Substitutions in a nanobody designed against SPH13

The target was S-protein homolog 13 (SPH13) from Arabidopsis thaliana.

Target sequence: GRLELKNEISGVASVRKAKLAVRCWSNEDDLGWNMLKPKQSRIWKFTTMNMWPFQKTEFRCQFRSGFGTTNEDVVTVFSVKDGFRKQCGVGGDECFWVAKRDGFYLRRIVKDGGGDSRKKYVDVLKSKWVWKW

Starting nanobody, numbered sequentially along the chain: QVQLQESGGGLVQAGGSLRLSCAASGFTFDDYAMGWYRQAPGKEREFVAGNSYVGSTYYADSVKGRFTISRDNAKNTVYLQMNSLKPEDTAVYYCARMEMDSTDWTYDYWGQGTQVTVSS

The two are predicted to dock like this:
């Protein structure tokens, strides 16, 4: 599997103000806090296990931006559950998330009839930023 | 050295207005989120209004439509305009700075507070 988280926050006066702090973890790994600059991505590649008890791969994250946090303090960004995988688009083995000025989005790659020089994306809002401090 | 100094508190009749100021020094003011909090006797400190360094403003439900937060980066000052004051707004009002350059997103400096008393 593959998880990508990209910071696309823009429309602010400086690069420092467009930073995104993110902490992600799974059942086995805590990846710690990371600071993403504008247009920077964080990519995790992992193997999903088919055998019990390893069939429960799940990644969860916390976010902090200059606009606040997500509405839920902890957001599931990847899960091996079929219902979750289908939300990530075709194949469901790769999930792509995008932070924007107004909120946090799931970027779904939709099937492209041509497929040659352009990929089509649909960005689905998952949470507006909220101020919880 | 970081310093936050509140001013503008006082005694006012219900329905009146006050403007609080918080003068900041010792840091690059434009780079930090600033907030106003208040604490009434015997109660916990509560959020009143926040001004993010990206220009967004936030208010507690109890003050929406009555209070306005603003900032003047040239004067390193954050303001709280308080209109239609009620006796329940009586409290010590604190200015606070939020550190956002590290992963420790907390209010790391607080002013000493300014008393606001609203009489019936």
């Amino acid at each position: 599997g593959r998880l990508e988280l990209k910071n696309e926050i823009s429309g602010v006066a400086s690069v420092r103000k467009a930073k995104l702090a993110v902490r992600c973890w799974s059942n086995e790994d805590d990846l710690g806090w990371n600071m993403l600059k504008p247009k920077q991505s964080r990519i995790w590649k992992f193997t999903t296990m088919n055998m019990w008890p390893f069939q429960k791969t799940e990644f969860r994250c916390q976010f902090r931006s200059g606009f606040g946090t997500t509405n839920e303090d902890v957001v599931t960004v990847f899960s091996v559950k079929d219902g979750f995988r289908k939300q990530c688009g075709v194949g469901g083995d790769e999930c792509f998330w995008v932070a924007k000025r107004d909120g946090f989005y799931l970027r779904r790659i939709v099937k492209d009839g041509g497929g040659d020089s352009r990929k089509k994306y649909v960005d689905v809002l998952k949470s507006k930023w909220v101020w919880k401090w | 050295q970081v310093q936050l100094q509140e001013s503008g508190g006082g005694l006012v009749q219900a329905g009146g207005s006050l403007r609080l100021s918080c003068a900041a020094s010792g840091f690059t003011f434009d780079d930090y989120a600033m907030g106003w909090y208040r604490q009434a006797p015997g109660k916990e400190r509560e959020f009143v209004a926040g001004n993010s360094y990206v220009g967004s403003t936030y208010y507690a439900d109890s003050v929406k439509g009555r209070f306005t937060i603003s900032r003047d980066n040239a004067k390193n000052t954050v303001y709280l305009q308080m209109n239609s004051l009620k006796p329940e707004d009586t409290a010590v009002y604190y200015c606070a700075r939020m550190e956002m350059d590290s992963t420790d997103w907390t209010y790391d400096y607080w002013g000493q507070g300014t008393q606001v008393t609203v009489s019936s």

All structures and outcomes below were computed predictions, not laboratory measurements.

1. The first candidate combined D31N in the binder's CDR1 loop with M100W in CDR3, and its predicted binding to the target was diminished. One substitution removed a negative charge, and the other replaced a flexible side chain with a bulky aromatic one. Neither this candidate nor the starting design could be placed reliably on the target, so contacts could not explain the decline. The starting design remained the running best.

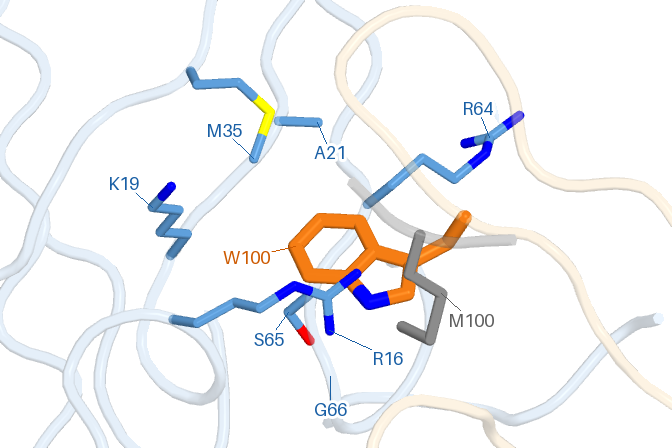
Close-up of M100W, with the old side chain in gray, the new one in orange, and target residues including Arg16, Lys19, Met35 and Arg64 in blue. Throughout, dashed lines are the polar contacts of just the one model drawn; a bond that most other predictions lack is treated as absent in the text.

2. The G50N substitution in CDR2 was about neutral with respect to predicted affinity for the target. It put a polar amide where glycine had offered no side chain. The binding geometry was uncertain both before and after, and G50N was not kept.

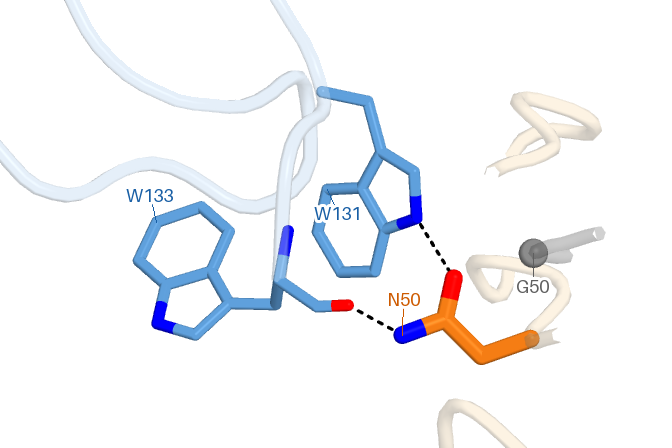
Close-up of G50N with target residues Trp131 and Trp133.

3. With V54K in CDR2, the modelled interface was likely worse than that of the running best. A small hydrophobic side chain became a long, positively charged one. There was still no dependable model of the complex from which to read a cause, and the starting design was retained.

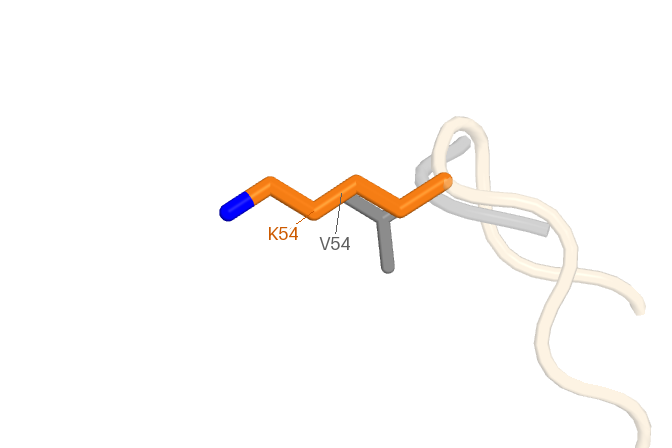
Close-up of V54K, with the previous binder laid onto the new pose.

4. Put simply, G50S and N51M together in CDR2 were predicted to make this binder stick to the target far more tightly. The nanobody now adopted a defined position, in which its Ser50 formed hydrogen bonds to target Trp131 and to the backbone of target Trp133. Binder Met51 only grazed target Trp131. These contacts suggested that a small hydroxyl side chain suited the space beside the two tryptophans, although Met51 could have helped by shaping the loop, and the pair did not separate the two effects. Both substitutions were carried forward in the new running best.

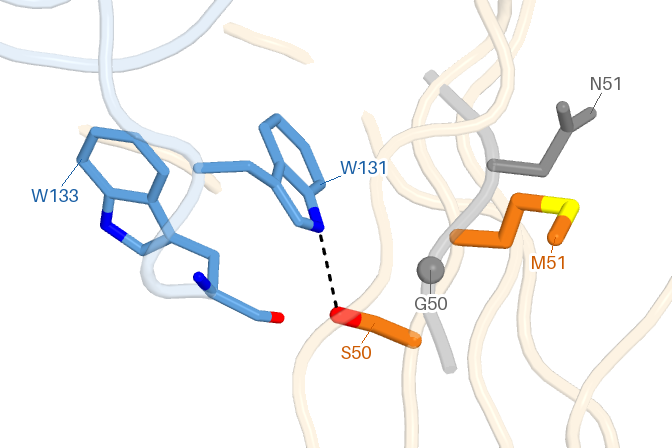
Close-up of G50S and N51M with target residues Trp131 and Trp133.

5. For V54N, the computed binding outlook was likely neutral. Binder Asn54 rested against target Phe67, as Val54 had, so this contact did not appear to need a hydrophobic side chain. Elsewhere, binder Tyr53 gained a hydrogen bond to the backbone of target Gly66, binder Tyr58 met target Trp131, and binder Glu99 formed a salt bridge with target Lys19. These additions brought no clear advantage, and V54N was not kept.

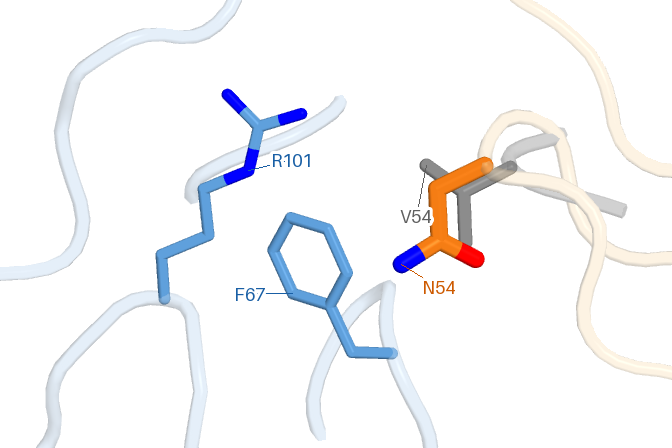
Close-up of V54N with target residues Phe67 and Arg101.

6. This candidate carried M100W as its only new substitution, and predicted target binding was preserved. Binder Met100 had lain against target Lys19, Met35, Arg64 and Ser65. Trp100 kept the last two contacts, exchanged the others for target Arg16 and Gly66, and hydrogen-bonded to the backbone of that arginine. Binder Thr103 traded target Trp33 for Ala21 and gained a hydrogen bond from its own backbone to target Arg64, while binder Tyr32 lost touch with target Arg16. The larger ring seemed to redistribute contacts without a net gain, and the running best was unchanged.

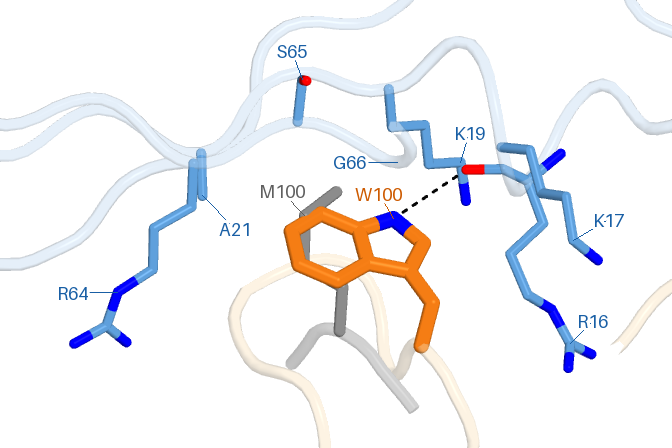
Close-up of M100W with target residues including Arg16, Lys19, Arg64, Ser65 and Gly66.

7. The V54E substitution enhanced predicted affinity for the target. Binder Glu54 kept the contact with target Phe67 and added a salt bridge to target Arg101. In CDR3, Thr103 gained contacts with target Ala21 and Asn34, and its backbone hydrogen-bonded to target Arg64. Charge complementarity was the simplest reading of position 54: uncharged valine and asparagine were equivalent, negative glutamate was better, and positive lysine had been worse, albeit in an earlier design of uncertain geometry. V54E joined the running best.

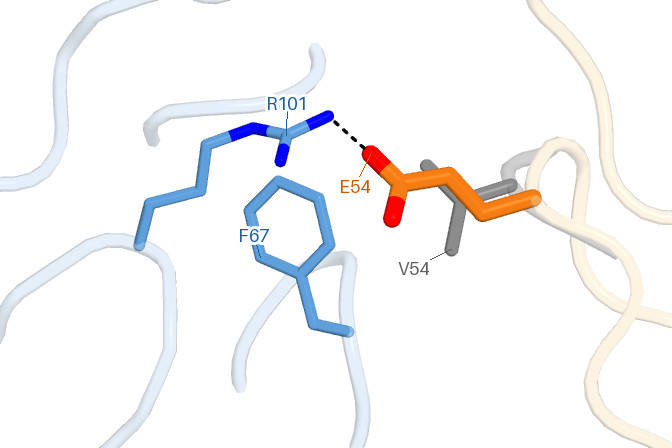
Close-up of V54E with target residues Phe67 and Arg101.

8. With S50N, the modelled interface was likely far worse than that of the running best. Binder Ser50 had hydrogen-bonded to target Trp131 and the backbone of Trp133, whereas with Asn50 the nanobody could no longer be positioned with confidence. Asparagine can also form hydrogen bonds, so its greater size or different geometry was the probable difficulty. This single substitution showed that serine mattered even with Met51 present, and it agreed with the lack of benefit from G50N. Ser50 was retained.

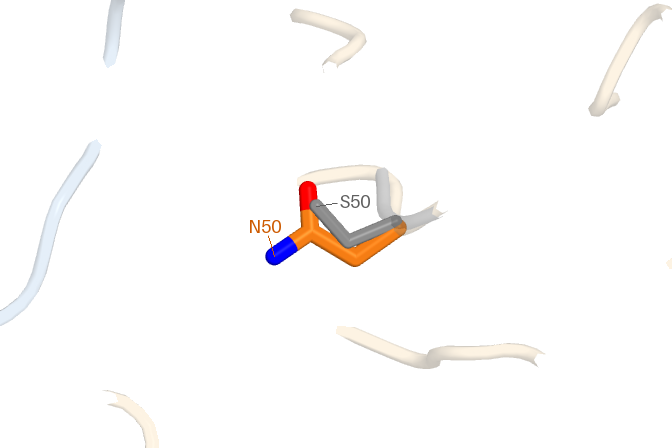
Close-up of S50N, with the previous binder superimposed on the new pose.

9. In plain terms, A33I in CDR1 together with Y58D in CDR2 was expected to make the binder hold the target far less tightly. Binder Ala33 had touched target Trp131, and binder Tyr58 had lain against target Lys132 and Trp133. No reliable arrangement emerged after the change. Isoleucine may have crowded a space suited to a methyl group, and aspartate may have removed useful aromatic packing, but neither was tested alone. Both were discarded.

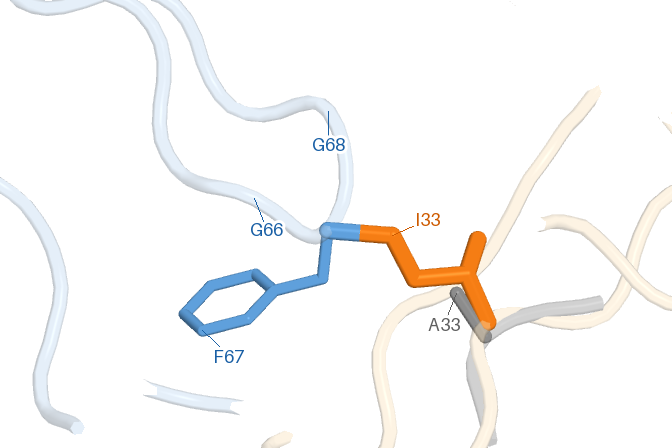
Close-up of A33I with target residues Gly66, Phe67 and Gly68, the previous binder having been laid onto the new pose.

10. For Y32D in CDR1 with M100L in CDR3, the computed binding outlook was likely strongly negative. Binder Tyr32 had rested on target Arg16, and binder Met100 on target Lys19, Met35, Arg64 and Ser65. The new complex was too uncertain for contacts to be assigned. Although aspartate can pair with arginine, it lacks tyrosine's reach and flat face, and branched leucine may have fitted less readily than methionine. Either could have caused the loss, and neither was kept.

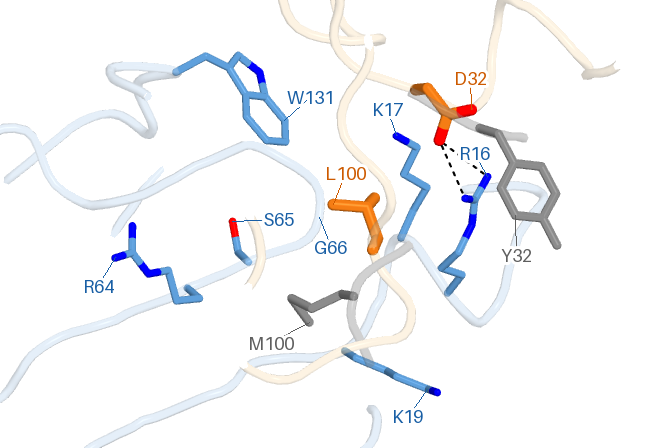
Close-up of Y32D and M100L with target residues including Arg16, Lys17, Lys19, Arg64 and Ser65.

11. This candidate paired S52I in CDR2 with M100Y in CDR3, and predicted target binding was greatly diminished. Binder Ser52 had sat against target Trp131, and binder Met100 against the target patch around Lys19 and Arg64. The altered nanobody had no well-defined placement. As in candidate 9, a small residue beside target Trp131 had been enlarged, which made crowding plausible, but a poor fit of tyrosine at position 100 could not be excluded. The running best stood.

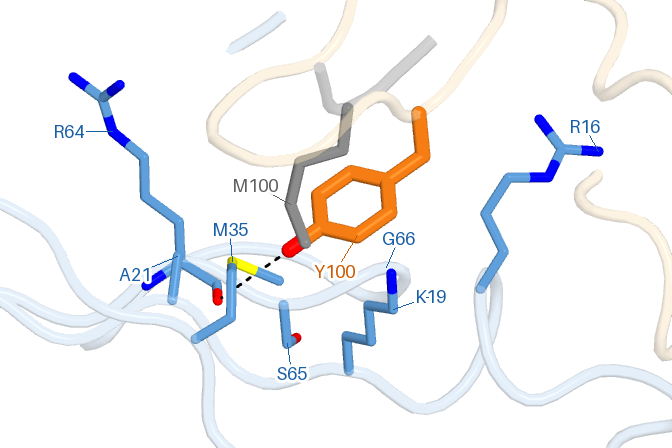
Close-up of M100Y with target residues including Lys19, Ala21, Met35, Arg64 and Ser65.

12. The Y53W and M100F substitutions, in CDR2 and CDR3, together enhanced predicted affinity for the target. Binder Trp53 kept the tyrosine's contacts with target Lys17 and Gly66, including the hydrogen bond to the glycine backbone, but lost the contact with target Phe67. Binder Phe100 still met target Lys19, Arg64 and Ser65, and touched Ala21 in place of Met35. Binder Thr103 picked up target Met35, and binder Tyr58 gained target Trp131. The new rings may have packed well along the hydrocarbon parts of the target's lysine and arginine side chains, although the gain could not be assigned to either alone. Both entered the running best.

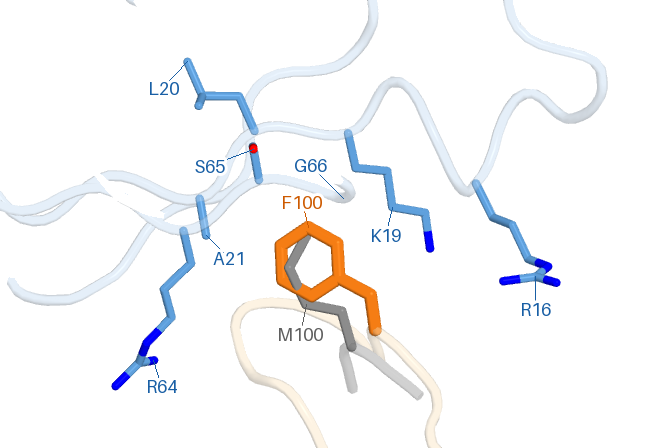
Close-up of M100F with target residues including Lys19, Ala21, Arg64 and Ser65.

13. With S50Y and Y58L in CDR2, the modelled interface was likely far worse than that of the running best. Binder Ser50 had supplied hydrogen bonds to target Trp131 and Trp133, and binder Tyr58 had covered target Trp131, Lys132 and Trp133. After the substitutions, the binding geometry was unresolved. Given the effect of S50N, a still larger residue at position 50 was a probable cause, though losing the ring at position 58 may also have contributed. The pair was rejected.

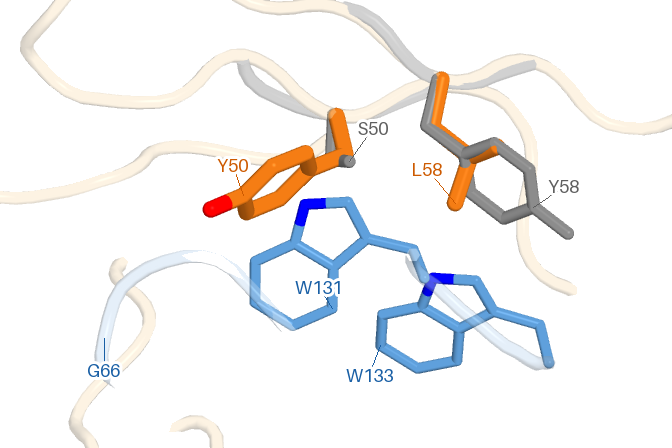
Close-up of S50Y and Y58L with target residues Gly66, Trp131 and Trp133, the previous binder having been laid onto the new pose.

14. Put simply, T57I in CDR2 was predicted to leave the binder sticking to the target about as before. Both threonine and isoleucine made only marginal contact with target Trp131, which probably explained the tolerance. The backbone of binder Phe100 gained a hydrogen bond to target Lys19 without evident benefit, and T57I was not adopted.

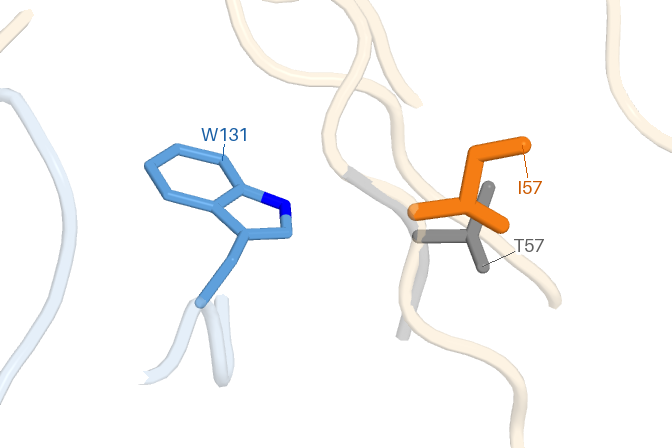
Close-up of T57I with target residue Trp131.

The best design overall was candidate 12, which carried G50S, N51M, Y53W, V54E and M100F. It was predicted to bind far better than the starting design, and its interface was modelled with moderate confidence.

Final nanobody sequence: QVQLQESGGGLVQAGGSLRLSCAASGFTFDDYAMGWYRQAPGKEREFVASMSWEGSTYYADSVKGRFTISRDNAKNTVYLQMNSLKPEDTAVYYCARMEFDSTDWTYDYWGQGTQVTVSS

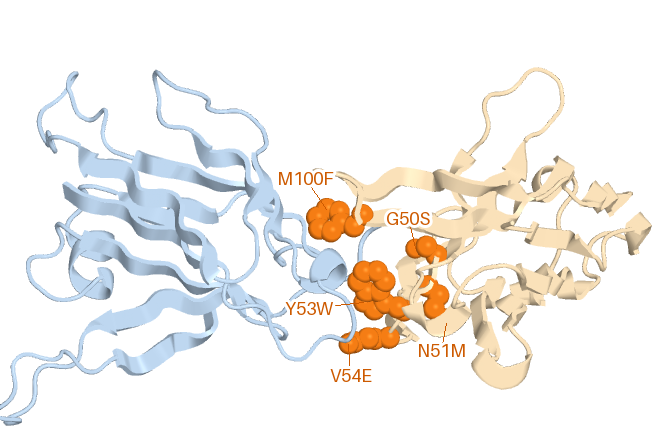
The whole final complex, with the target in pale blue, the binder in pale orange, and the side chains that differ from the start as orange spheres.

The predictions favored a binder that fitted closely around target Trp131 and Trp133. Small binder residues (Ala33, Ser50, Ser52 and Ser56) lay against the first tryptophan, and larger ones (Phe47, Tyr58, Met98 and Trp105) packed against one or both. Serine at position 50, with its hydrogen bonds to this pair, was the best-supported requirement.

They also favored acidic side chains opposite the target's basic ones. Binder Glu54 facing target Arg101 was supported by a single substitution. Binder Asp31, Glu99 and Asp104 formed salt bridges with target Lys17, Arg16 and Arg64, respectively, but were not tested individually. Tryptophan at binder position 53 and phenylalanine at 100 were favored as a pair, whereas the extra bulk of tryptophan at 100 gave no advantage.

The predictions argued against side chains larger than serine at binder position 50 and against a positive charge at 54. Less certainly, because the evidence came from paired substitutions, they favored keeping positions 33 and 52 small and retaining the tyrosines at 32 and 58.